# Designing an antibody against a Streptomyces CopG domain protein

The target is a ribbon-helix-helix CopG domain-containing protein from an unclassified Streptomyces.

Target sequence: MPAVPRGRRAQALVQLNTRVLPLLDELVAVVGDRRGMSKRDVVEHALREAYPAEYEALLARERARERAS

Starting antibody Fv, with heavy (H:) and light (L:) chains each numbered sequentially: VH: EVQLVESGGGLVQPGGSLRLSCAASGFTFIGYTMHWVRQAPGKGLEWVARINVRLGWTNYADSVKGRFTISADTSKNTAYLQMNSLRAEDTAVYYCARSKSKGFRRELDYWGQGTLVTVSS VL: DIQMTQSPSSLSASVGDRVTITCRASQDIDNELAWYQQKPGKAPKLLIYSASTLQSGVPSRFSGSGSGTDFTLTISSLQPEDFATYYCQQEYRYPLTFGQGTKVEIK

All structures and binding outcomes here are computed, not measured.

## 1. H:W57L and H:F104Y

What do H:W57L and H:F104Y do to affinity? They are predicted to lower it sharply. In the parent, H:Trp57 of CDR-H2 lies against target Val30, Asp33 and Arg34, while H:Phe104 of CDR-H3 covers Val28, Ala29, Gly32, Ser38 and Lys39. Leucine offers less surface and tyrosine adds a hydroxyl, but the variant has no reliable pose to show which matters. The parent stays.

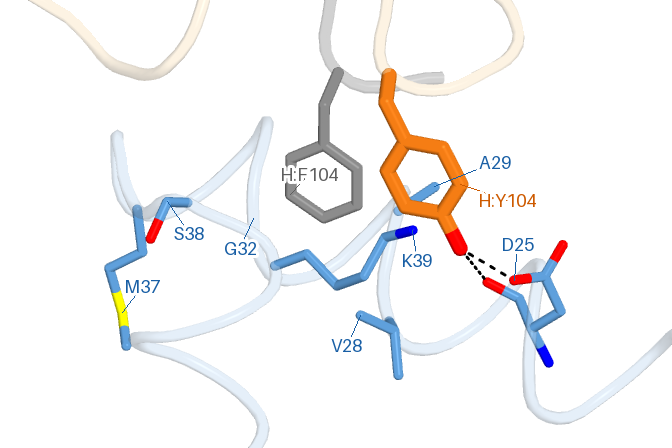
H:F104Y beside target Ala29, Gly32 and Lys39, with the old side chain gray, the new one orange and target residues blue. In every panel, a dashed line is a polar contact in that particular model; the text follows the consensus of the predictions, so the two can differ.

## 2. H:W57Y and L:R93Y

What is the expected effect of H:W57Y with L:R93Y? They are expected to diminish binding greatly, and neither is kept. Tyrosine is smaller than H:Trp57 and lacks the charge with which L:Arg93, in CDR-L3, forms a salt bridge to target Asp41. Either loss could explain why no dependable pose emerges.

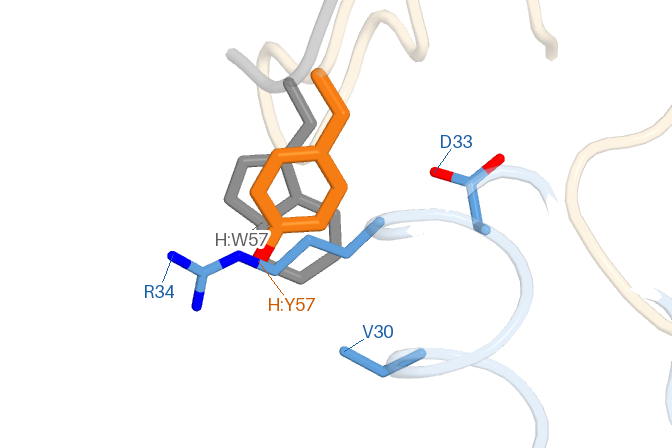
H:W57Y with target Val30, Asp33 and Arg34.

## 3. L:Y94F

What is the likely effect of L:Y94F? Likely no real change in binding, so tyrosine stays. Both residues rest on target Gly36 and hydrogen-bond to it backbone to backbone, which suggests the hydroxyl is dispensable.

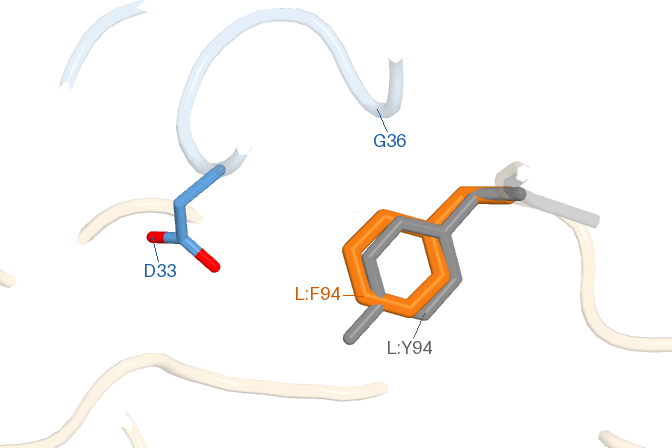
L:Y94F with target Asp33 and Gly36.

## 4. H:N59L

Is H:N59L beneficial, detrimental or neutral? Beneficial, by prediction. H:Asn59 in CDR-H2 only grazes target Gly36, whereas leucine settles against Arg35, plausibly using the nonpolar stretch of that long side chain. This variant becomes the parent.

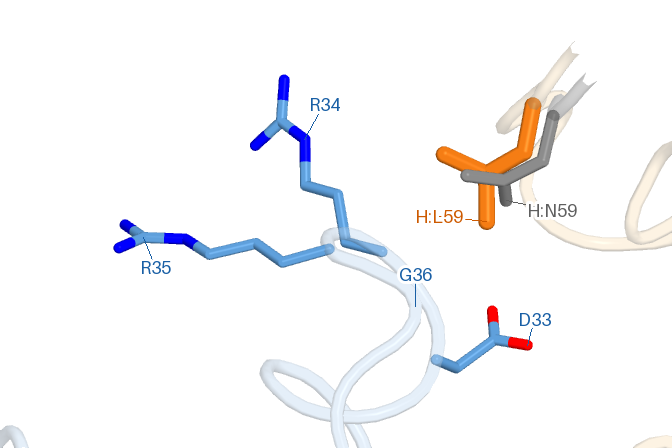
H:N59L with target Arg34, Arg35 and Gly36.

## 5. L:Y92N

Should we worry about L:Y92N? No, modelled binding is about the same. L:Tyr92 in CDR-L3 leans on target Ser38, while asparagine merely brushes Met37 and Ser38. The ring seems to contribute little in this pose, and the parent stands.

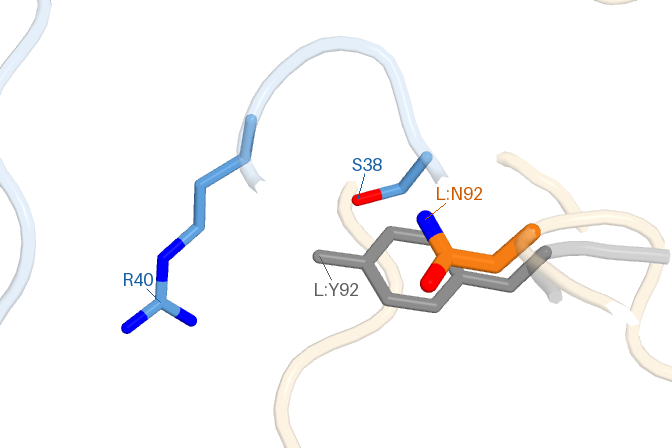
L:Y92N with target Ser38 and Arg40.

## 6. H:N52G

What does H:N52G do to binding? It weakens predicted binding and is dropped. Glycine cannot supply the hydrogen bond from H:Asn52 in CDR-H2 to target Asp33, and nearby H:Arg50 also stops packing against that aspartate. The amide probably helps hold this polar cluster together.

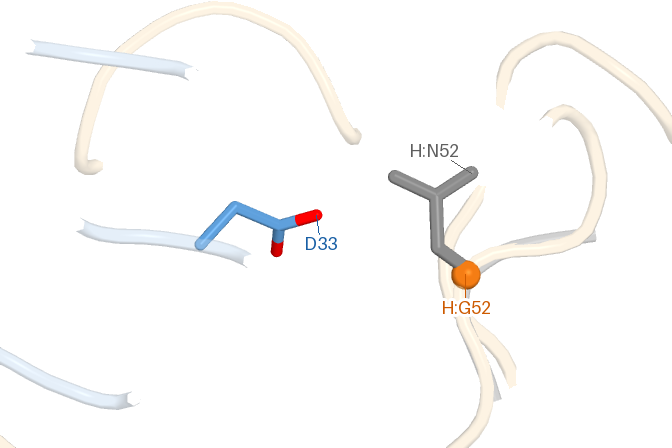
H:N52G with target Asp33.

## 7. H:N52D and H:R106V

What do H:N52D and H:R106V do to affinity? They lower it steeply in the prediction, leaving no trustworthy pose. Aspartate at H:52 would face target Asp33 with a like charge. Valine lacks the reach and side-chain donors with which H:Arg106, in CDR-H3, can hydrogen-bond to the backbone of target Gly32 and Met37. Either could be responsible, and both are discarded.

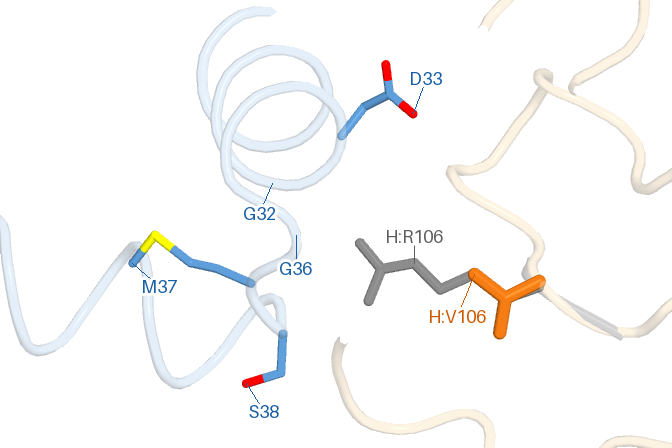
H:R106V laid onto the parent's pose, with target Gly32, Asp33 and Met37.

## 8. H:T33F and L:Y94R

What should we expect from H:T33F with L:Y94R? Expect much weaker binding, so the parent remains. H:Thr33 in CDR-H1 scarcely meets target Asp33, and a phenyl ring might crowd that site. Arginine replaces the ring on target Gly36 with a flexible, charged chain. With no credible pose, these explanations remain guesses.

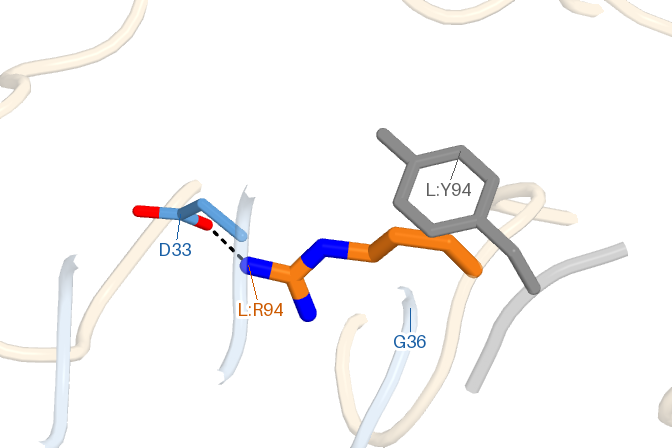
L:Y94R with target Asp33 and Gly36.

## 9. H:R50N, H:N52Y and L:Y92H

What is the likely effect of H:R50N, H:N52Y and L:Y92H? Likely a large loss in binding, and none is kept. H:Arg50 forms a salt bridge with target Asp33 and hydrogen-bonds to its backbone, but asparagine makes no lasting contact. H:Tyr52 packs against Asp33 without the former hydrogen bond, while L:His92 still rests on Ser38. H:Arg106 gains a salt bridge to Asp33, apparently too little to replace the dismantled polar cluster.

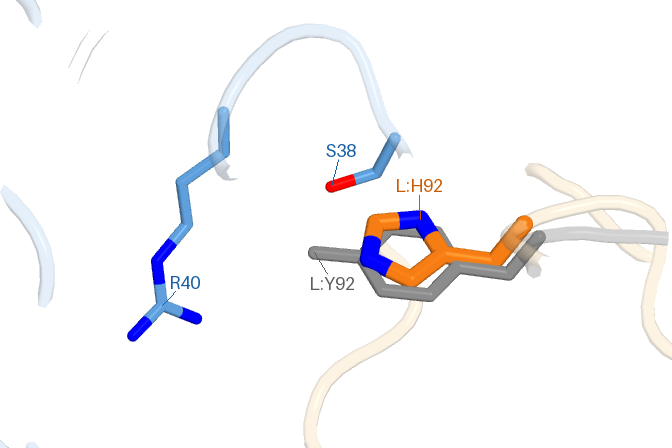
L:Y92H with target Ser38 and Arg40.

## 10. H:L59R and H:F104L

Are H:L59R and H:F104L together beneficial, detrimental or neutral? Strongly detrimental, the prediction says. H:Arg59 trades packing on target Arg35 for a hydrogen bond to its backbone and contact with Gly36, placing positive charge near an arginine. H:Leu104 keeps Ala29, Gly32 and Lys39 and gains Asp33, but loses Val28 and Ser38. The new contacts may not repay the lost packing, and the parent stays.

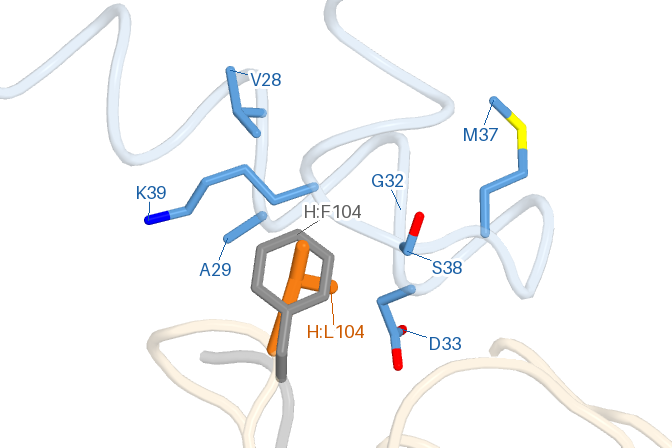
H:F104L with target Val28, Ala29, Gly32 and Asp33.

## 11. H:F104S and L:Y94T

Should H:F104S with L:Y94T concern us? Yes, binding is predicted to worsen greatly, and the pair is dropped. Serine just skims target Ala29, leaving most of phenylalanine's patch bare. L:Thr94 preserves the contacts with target Gly36 and adds a hydrogen bond to its backbone. That points toward H:Ser104 as the cause, though neither mutation is tested alone.

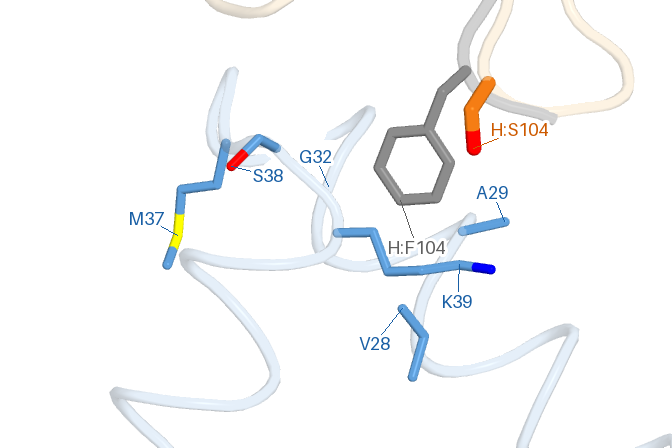
H:F104S with target Val28, Ala29 and Gly32.

## 12. H:F104N, H:R105K and L:Y92F

What do H:F104N, H:R105K and L:Y92F do to binding? They strengthen predicted binding, giving a new parent with a shifted pose. H:Asn104 exchanges broad ring packing for a hydrogen bond to the backbone of target Ala29 and contact with Asp33. Neither arginine nor lysine at H:105 steadily touches the target.

L:Phe92 keeps target Ser38 and also reaches Arg40. In CDR-L1, L:Asp28 and L:Asp30 now form salt bridges with Arg40, and L:Asp28 adds a hydrogen bond from its backbone. This charge pairing may explain the gain, but no single mutation can take the credit.

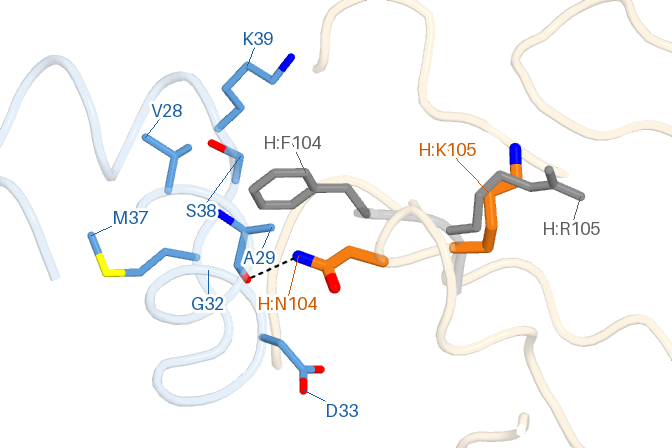
H:F104N and H:R105K with target Ala29, Gly32 and Asp33.

## 13. H:N104K and L:Y94R

What do H:N104K and L:Y94R do to affinity? They are predicted to lower it greatly, with no convincing pose, so both are rejected. Lysine replaces the short amide that bonds to target Ala29, and arginine again replaces the ring on Gly36. Both variants carrying L:Y94R fare badly, making it suspect, although each has another mutation.

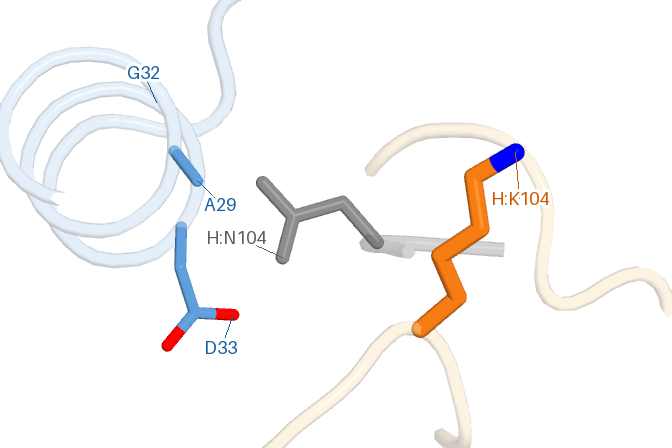
H:N104K with target Ala29, Gly32 and Asp33.

## 14. H:L55F

What is the expected effect of H:L55F? It is expected to have little effect on binding, and the parent stays. H:Leu55 in CDR-H2 barely reaches target Asp33, and phenylalanine finds no stable contact. Elsewhere, H:Asn104 swaps its hydrogen bond to Ala29 for packing, while H:Arg50 and H:Leu59 lose their packing on Asp33 and Arg35, respectively, at no evident cost.

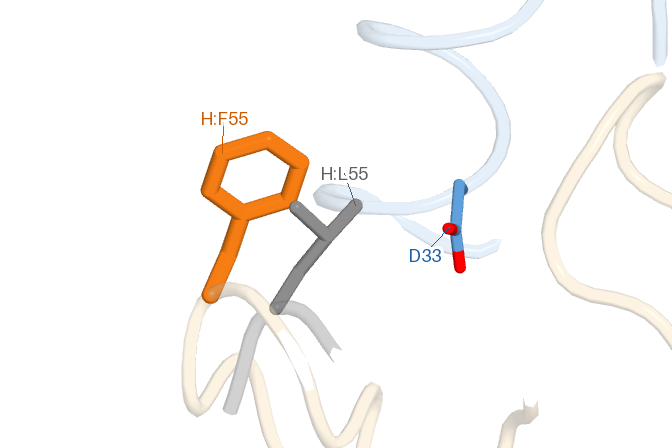
H:L55F with target Asp33.

## 15. H:L55F and L:E32K

What is the likely effect of H:L55F with L:E32K? Likely a gain in binding, and both are kept. Since H:L55F alone is neutral, the charge reversal in CDR-L1 seems responsible, by itself or together with H:Phe55. The contacts do not explain why: neither new residue steadily touches the target, nor did L:Glu32, and H:Arg50 loses its packing on Asp33.

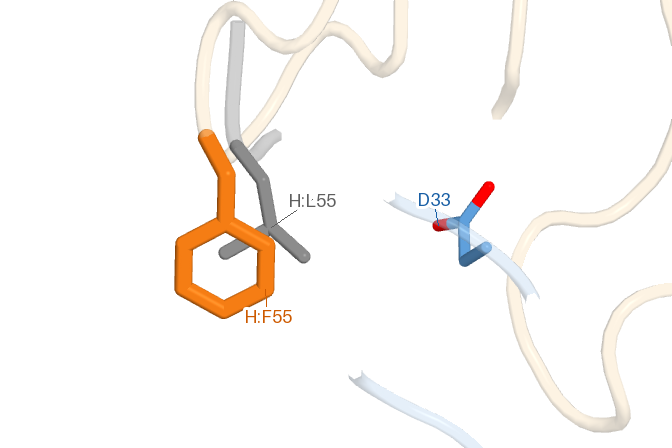
H:L55F with target Asp33.

## What this target wants

Variant 15 is the best overall, carrying H:L55F, H:N59L, H:F104N, H:R105K, L:E32K and L:Y92F. It is predicted to bind far better than the starting antibody, with moderate confidence in its interface.

Final sequence: VH: EVQLVESGGGLVQPGGSLRLSCAASGFTFIGYTMHWVRQAPGKGLEWVARINVRFGWTLYADSVKGRFTISADTSKNTAYLQMNSLRAEDTAVYYCARSKSKGNKRELDYWGQGTLVTVSS VL: DIQMTQSPSSLSASVGDRVTITCRASQDIDNKLAWYQQKPGKAPKLLIYSASTLQSGVPSRFSGSGSGTDFTLTISSLQPEDFATYYCQQEFRYPLTFGQGTKVEIK

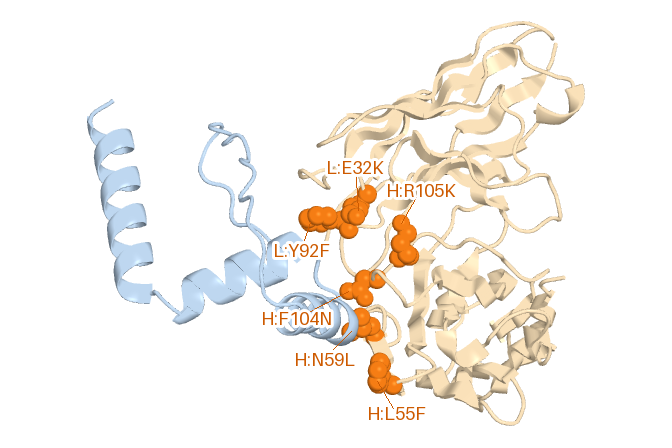
The final complex, with the target pale blue, the antibody pale orange and mutated side chains as orange spheres.

The predictions favor matching the target's charges with H:Arg50 and the hydrogen-bonding H:Asn52 at Asp33, L:Arg93 at Asp41, and L:Asp28 and L:Asp30 at Arg40. They also favor side chains that hydrogen-bond to its backbone, H:Arg106 at Gly32 and Met37 and, in the shifted pose, H:Asn104 at Ala29.

Around these, the favored packing comes from a large aromatic at H:57 against Val30, Asp33 and Arg34, leucine at H:59 against Arg35, and a ring at L:94 against Gly36. Phenylalanine at L:92 covers Ser38 and Arg40, though this position tolerated asparagine in the earlier pose.

The clearest thing to avoid is stripping the side chain from H:52. Replacing H:Arg50, H:Trp57, H:Arg106 or L:Arg93, or putting arginine at H:59 or L:94, also looks unfavorable, although that evidence comes only from combined mutations.